The target was a DUF3224 domain-containing protein from Vanrija.

Target sequence: MPKVTATYKSHGFTNTPLQLTHGQAALAAGQMEQTFSGDMDGYGVSHFTLLPQDTHKSLFEGVQVFDGVLLGRKGTFASTARGVIVDGVVDTNMVIYEGSGTGELAGIRGSGSSRVTFGQTEGIPMSFEVEFQ

Starting minibinder sequence: SKVEAIKEFLDELSKKDLKKMSNEEIKEFIESELEALKKLLKKFGFSEELVKYVEKLFKLIIDGVDKNDKESFADMFNFMLGHIRIAVKVDS

In silico complex, binder last:
């Protein structure tokens, strides 16, 4: 099973409180843009919902789209982007949506992960294990 | 309200144009604002856990000043302030 090892630069961050009908829930919409290098060379964007658990911990759930070249294959794919933020450490797990691949990435499936600490926006590691159907 | 007082402080922080400052000016600014924010949180009776969390996040950001381009850093700083807004609301 091919392993994908890449780094990315993150930018264009947003963290927007969501207004709810009764105003009680602490919920936020987040967005991030990525520029990838390595086994992934291209661009990404993610949109996610931040779900506070307590003072220093949040869960998040969302989606990520990649557009570029992965292992020499040009195209796009989408994945889940879900995980946890604890004390400024972001742990992300990604599962590729089967059927989302386009172009030379048609048939891509697999999963990936990334970990970053607040204070780093460049050279952030991301890895996937992929296969092509 | 105490939550609104902290939100106002954080909103003023987010208006600072970090991209126009030297890295040393940014570090001094963020360290000074951390101390001011800690005093404000204690003044309004927010938990010690929240104060420690805020301090930890600020210190992580300070460590990143020399490691990132200023535009990306400014975005990350404001993203962190969003997390603090959430934590303040949860703590209340």
């Amino acid at each position: 099973m091919p392993k994908v090892t890449a780094t990315y630069k993150s930018h264009g961050f947003t963290n927007t409180p969501l207004q709810l009908t009764h105003g009680q829930a602490a919920l936020a919409a987040g967005q991030m843009e990525q520029t990838f290098s390595g086994d992934m060379d291209g661009y990404g964007v993610s949109h996610f919902t931040l779900l506070p658990q307590d003072t220093h911990k949040s869960l998040f759930e969302g989606v990520q789209v990649f557009d570029g070249v992965l292992l020499g294959r040009k195209g796009t794919f989408a994945s889940t982007a879900r995980g946890v933020i604890v004390d400024g450490v972001v742990d992300t797990n990604m599962v590729i949506y089967e059927g989302s691949g386009t172009g030379e990435l048609a048939g891509i499936r697999g999963s990936g992960s990334s970990r970053v600490t607040f204070g780093q926006t460049e050279g952030i590691p991301m890895s996937f294990e992929v296969e092509f159907q | 309200s105490k939550v609104e007082a902290i939100k106002e402080f954080l909103d003023e922080l987010s208006k600072k144009d970090l991209k126009k400052m030297s890295n040393e000016e940014i570090k001094e600014f963020i360290e000074s604002e951390l101390e001011a924010l800690k005093k404000l949180l204690k003044k309004f009776g927010f938990s010690e856990e929240l104060v420690k969390y805020v301090e930890k996040l600020f210190k992580l950001i300070i460590d990143g000043v020399d490691k990132n381009d200023k535009e990306s850093f400014a975005d990350m700083f404001n993203f962190m302030l969003g997390h603090i807004r959430i934590a303040v609301k949860v703590d209340s």

All structures and binding effects were predicted from computer models of the interface, and none was measured.

## Variant 1: K56R/L57W

Judged against the starting design, K56R/L57W conferred greatly diminished predicted binding. In binder helix 3, R56 turned a contact with target D87 into a salt bridge and hydrogen-bonded to the target T55 backbone. W57 kept the leucine's contact with target F118 and added I85 and G88. However, binder L50, Y53 and L60 lost target T55, H56 and T117, respectively, suggesting that the larger side chains disturbed the seating of the helix.

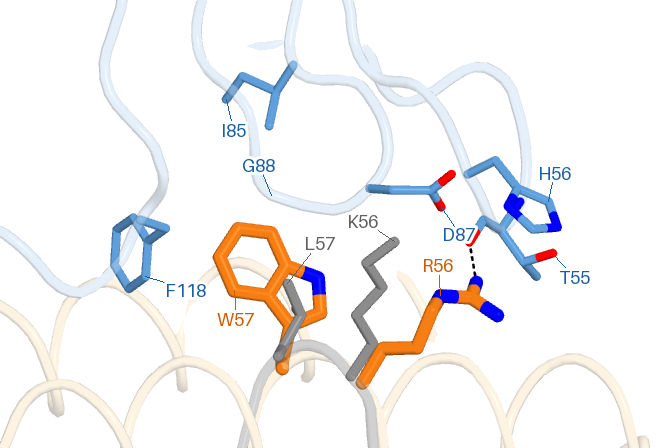
K56R/L57W near target T55, D87 and F118, with old side chains gray, new ones orange and target residues blue. Each close-up shows one of several predicted models, with close polar atoms joined by dashes; the discussion ignores those that don't recur across predictions.

## Variant 2: I86L/A87V

Computationally, the binder carrying I86L/A87V bound more favorably than the starting design. In binder helix 4, I86 had reached only target P52, whereas L86 also met A26, L27, A28 and L50. V87 retained the alanine's contact with target T55. Leucine, which branches farther from the backbone than isoleucine, may have fitted this nonpolar patch better, although neither mutation was tested alone. Both were carried forward.

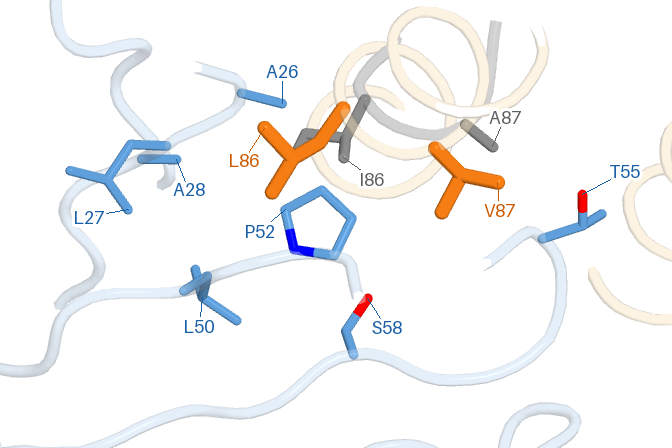
I86L/A87V with target A26, L27, A28, L50, P52 and T55.

## Variant 3: D75R/G82P

In the D75R/G82P variant, predicted recognition of the target was far poorer than in the best design so far. Binder D75 had hydrogen-bonded to the target G12 backbone and lain against F13; arginine exchanged both for a contact with target H11. P82 reached target N15 and P17, where glycine had only grazed N15. The lost hydrogen bond and the strain of a proline within helix 4 were both plausible causes.

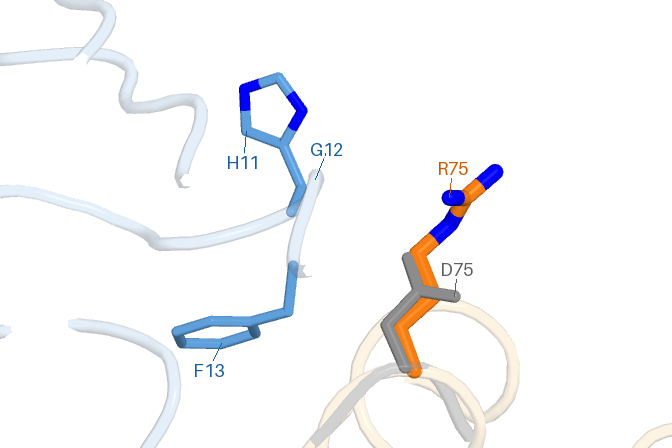
D75R beside target H11, G12 and F13.

## Variant 4: D75E/M76F

The D75E/M76F mutant looked equivalent to the best design so far in the predictions. Binder E75 preserved the aspartate's interactions with target G12 and F13, as suited another carboxylate. F76 touched target F118 in place of the methionine's Q120, but binder F79 lost F118, so the new ring may merely have redistributed the packing. Neither mutation was kept.

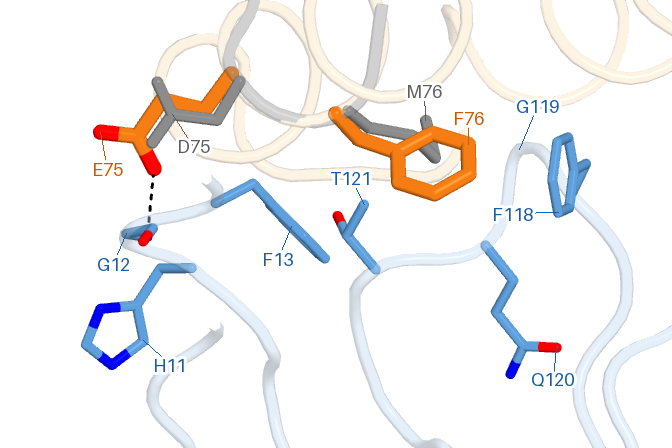
D75E/M76F with target G12, F13 and F118 through T121.

## Variant 5: L60I/H83D

With L60I/H83D, the complex was expected to be less stable than that of the best design so far. Binder I60 touched target T117 and F118, just as leucine had. D83 gained a hydrogen bond to target S58 but lost the histidine's contact with I85. Placing a carboxylate beside target F118 may have cost more in desolvation than the bond repaid.

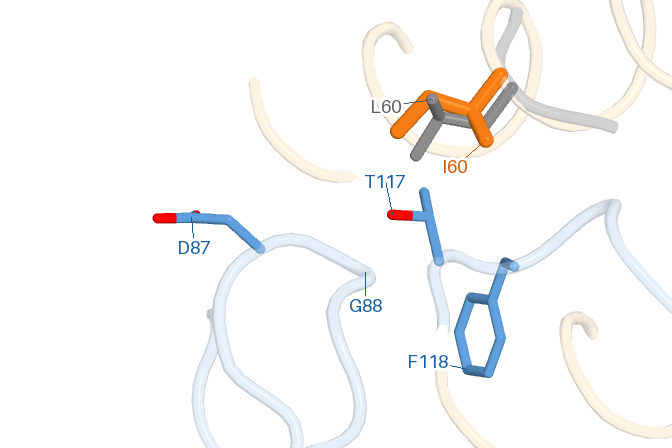
L60I beside target T117 and F118.

## Variant 6: E49Y/G64Q

Against the best design so far, E49Y/G64Q sharply reduced predicted binding. Binder Y49 still touched target H56 but lacked the glutamate's hydrogen bond to it and its contact with T55. Q64 pressed against target G119 and Q120, where glycine had hardly made contact, while binder N68 lost its hydrogen bonds to the target G119 and T121 backbone. The glutamine may have crowded this loop.

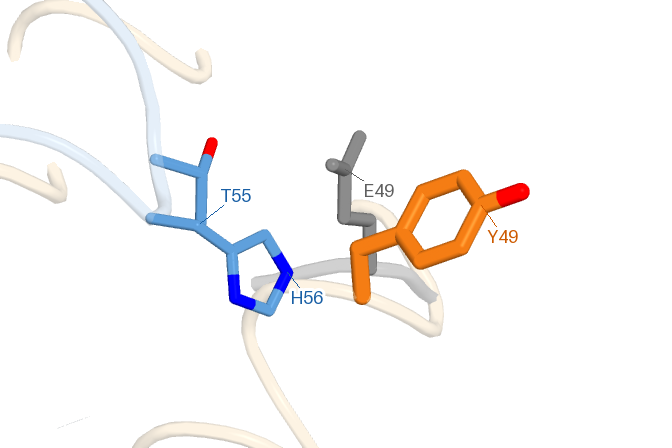
E49Y beside target T55 and H56.

## Variant 7: L57K/K67E

The binder carrying L57K/K67E was computed to bind much less favorably than the best design so far. K57 still reached target F118 but brought a charge to a nonpolar contact. Binder K67 had only brushed target E122, and E67 made no persistent contact. As with L57W, binder L50 lost target T55, suggesting that the seating of helix 3 depended on leucine at 57, though both replacements came with a second mutation.

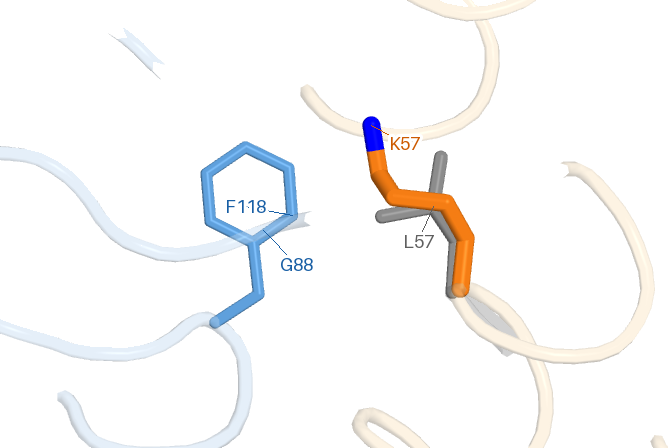
L57K beside target G88 and F118.

## Variant 8: M76S/L86F

For M76S/L86F, modelled recognition was poorer than in the best design so far. Binder S76 retained target F13 but was too short to keep the methionine's contacts with G119, Q120 and T121. F86 added target L51 to the leucine's partners, while binder F79 lost target F118 and binder D91 its hydrogen bond to target T55. Either the vacated space or the bulkier ring could have been responsible.

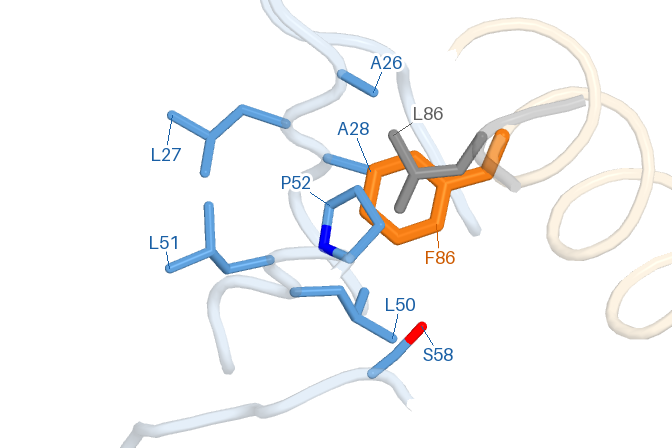
L86F with target A26 through A28 and L50 through P52.

## Variant 9: E49D/M76E/D91N

In the predictions, E49D/M76E/D91N looked like an improvement on the best design so far. Binder D49 and N91 preserved the hydrogen bonds to target H56 and T55, respectively. E76 occupied much the same site as methionine, touching target F13, F118 and T121, and added a hydrogen bond to the G119 backbone. A long side chain with a polar tip seemed to suit this loop, but the gain could not be assigned to one mutation. All three were carried forward.

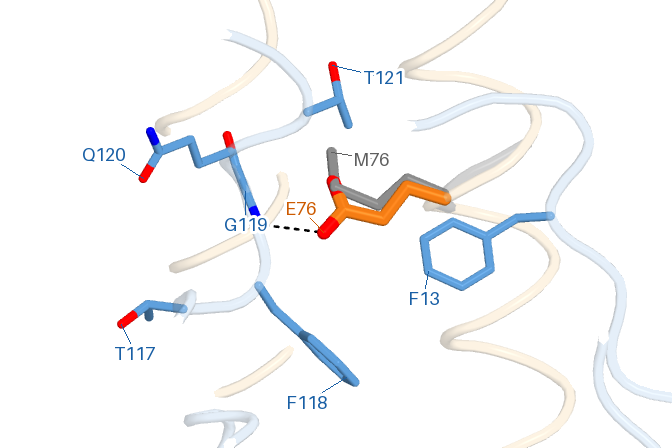
M76E with target F13 and T117 through T121.

## Variant 10: K56Q/S72Y

On acquiring K56Q/S72Y, the binder was expected to form a less stable complex than the best design so far. Q56 hydrogen-bonded to the backbone of target D87 but removed a positive charge from beside this acid. Y72 traded the serine's hydrogen bond to the target S10 backbone for contacts with K9 and H11. The salt bridge from binder D69 to target K9 disappeared, perhaps displaced by the ring.

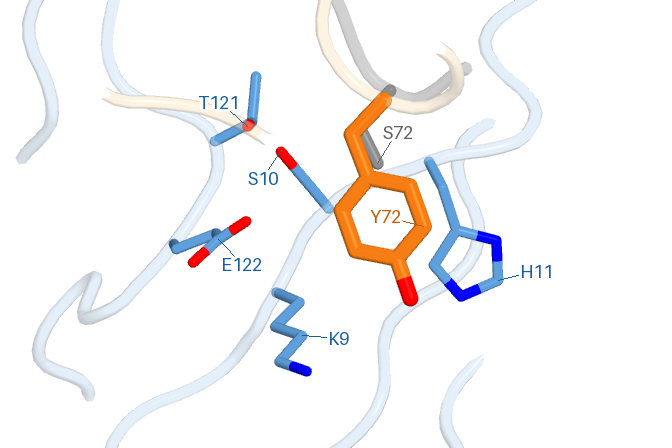
S72Y with target K9, S10, H11 and T121.

## Variant 11: G82Y/K89I

Judged against the best design so far, G82Y/K89I conferred essentially no change in predicted binding. Binder Y82 reached target F13, N15 and A28, far beyond the glycine, and I89 touched target A26 as lysine had. Binder D75 meanwhile lost target F13. There appeared to be room for a ring at 82, but the added contacts brought no net benefit, and neither mutation was kept.

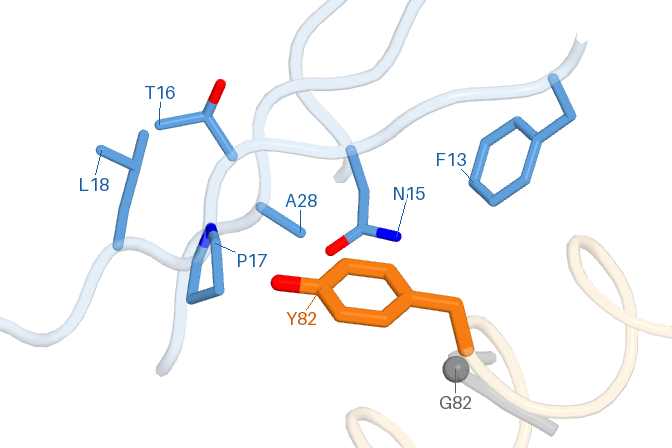
G82Y with target F13, N15 and A28.

## Variant 12: D69Y/K89F

Computationally, the D69Y/K89F binder compared unfavorably with the best design so far. In the loop before helix 4, Y69 kept the main-chain hydrogen bond to target E122 and removed the aspartate's like-charge proximity to it, but forfeited the salt bridge to target K9. F89 extended the lysine's contact with target A26 to Q24 and A25. As with K56Q/S72Y, the decline accompanied loss of the salt bridge, suggesting that this pairing mattered.

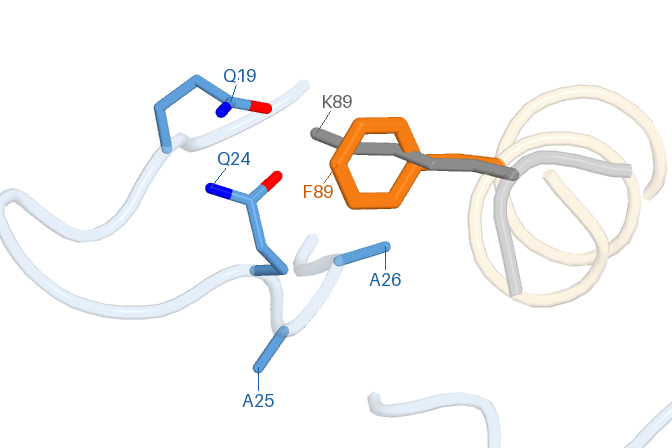
K89F beside target Q24, A25 and A26.

## Variant 13: A36K/E76Q/N91D

In the A36K/E76Q/N91D variant, predicted recognition roughly equalled that of the best design so far. Binder position 36, in helix 2, stayed away from the target. Q76 lost the glutamate's contact with target F13 but hydrogen-bonded to the backbone of Q120 as well as G119, and D91 retained the bond to target T55. Hydrogen bonding thus seemed more important than charge at 76 and 91. The mutations were not retained.

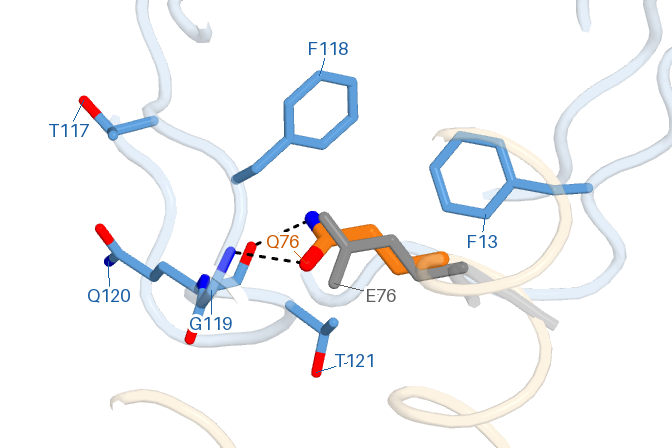
E76Q with target F13 and T117 through T121.

## Variant 14: D49E/G82S/L86R

As modelled, D49E/G82S/L86R looked like a large step backward from the best design so far. Binder E49 kept the hydrogen bond to target H56, and S82 made firmer contact with target N15 than glycine had. R86 hydrogen-bonded to target N15 but lost the leucine's contact with L27, while binder R85 lost target P17. A charged group in the nonpolar patch around target A26, A28 and P52 was a likely, though not isolated, cause.

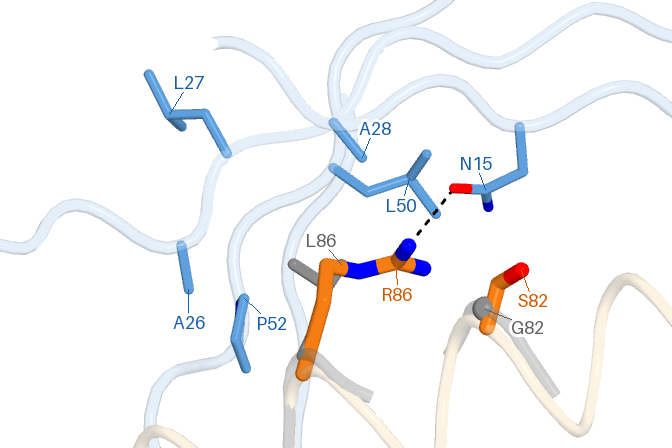
G82S/L86R with target N15, A26 through A28 and P52.

## Variant 15: I61D/V90Y

With I61D/V90Y, the complex was expected to be more stable than that of the best design so far. Binder I61 had only skimmed target F118 and G119, whereas D61 hydrogen-bonded to the G119 backbone. Y90 kept the valine's contacts with target P52 and D54 and added Q53, including a hydrogen bond to its backbone. Both side chains may have helped by satisfying exposed main-chain groups, and both were carried forward.

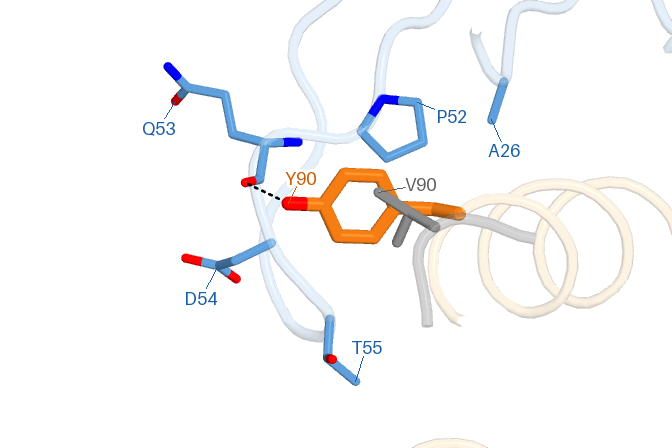
V90Y with target P52, Q53 and D54.

## Variant 16: N68G/D75E

Relative to the best design so far, N68G/D75E left predicted binding about the same. Binder E75 again reproduced the aspartate's interactions with target G12 and F13. G68 gave up the asparagine's hydrogen bonds to target G119, T121 and E122 and scarcely met the loop. The contacts did not explain why this loss was tolerated. Neither mutation was kept.

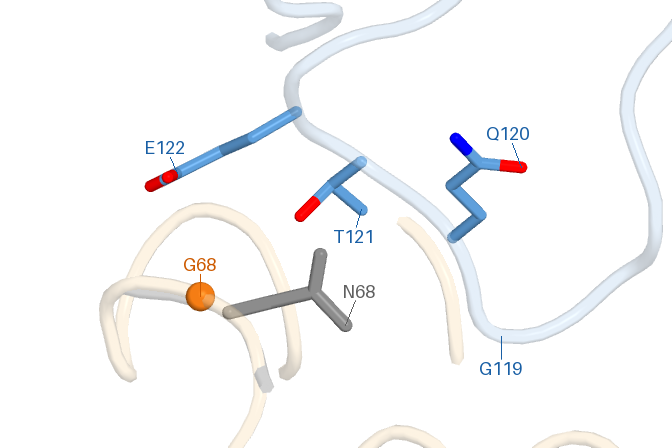
N68G beside target G119 through E122.

## Final design and target preferences

The best design overall was variant 15, which carried E49D/I61D/M76E/I86L/A87V/V90Y/D91N and was predicted, with a confidently modelled interface, to bind far better than the starting design.

Final sequence: SKVEAIKEFLDELSKKDLKKMSNEEIKEFIESELEALKKLLKKFGFSEDLVKYVEKLFKLDIDGVDKNDKESFADEFNFMLGHIRLVVKYNS

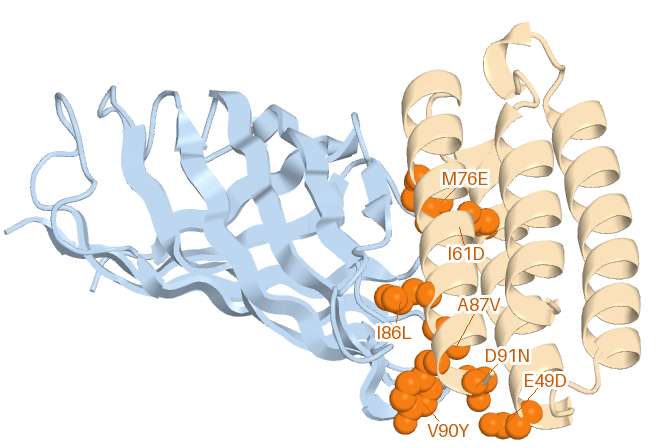
The final complex, with the target pale blue, the binder pale orange and side chains that differ from the start shown as orange spheres.

The predictions favored a largely nonpolar core from binder helices 3 and 4. Binder L57, L60, F79, M80 and H83 surrounded target F118, and binder L86 filled the patch formed by target A26 to A28, L50 and P52. Binder L50, Y53 and V87 lay against target T55.

Around this core, they favored side chains that hydrogen-bonded to the target backbone: aspartate at 61 and glutamate or glutamine at 76 for target G119, either acid at 75 for target G12, and tyrosine at 90 for target Q53. The preferred designs also paired binder D69 with target K9, an acid at 49 with target H56, and aspartate or asparagine at 91 with target T55. Binder N68 appeared dispensable despite its hydrogen bonds.

Because mutations were always combined, the changes to avoid remained inferences. The predictions disfavored variants with charged residues at binder positions 57, 83 or 86, added bulk at 57, 64, 72 or 86, tyrosine at 49 or 69, arginine at 75, serine at 76 or proline at 82. Extra contacts often failed to help when existing ones were lost in exchange.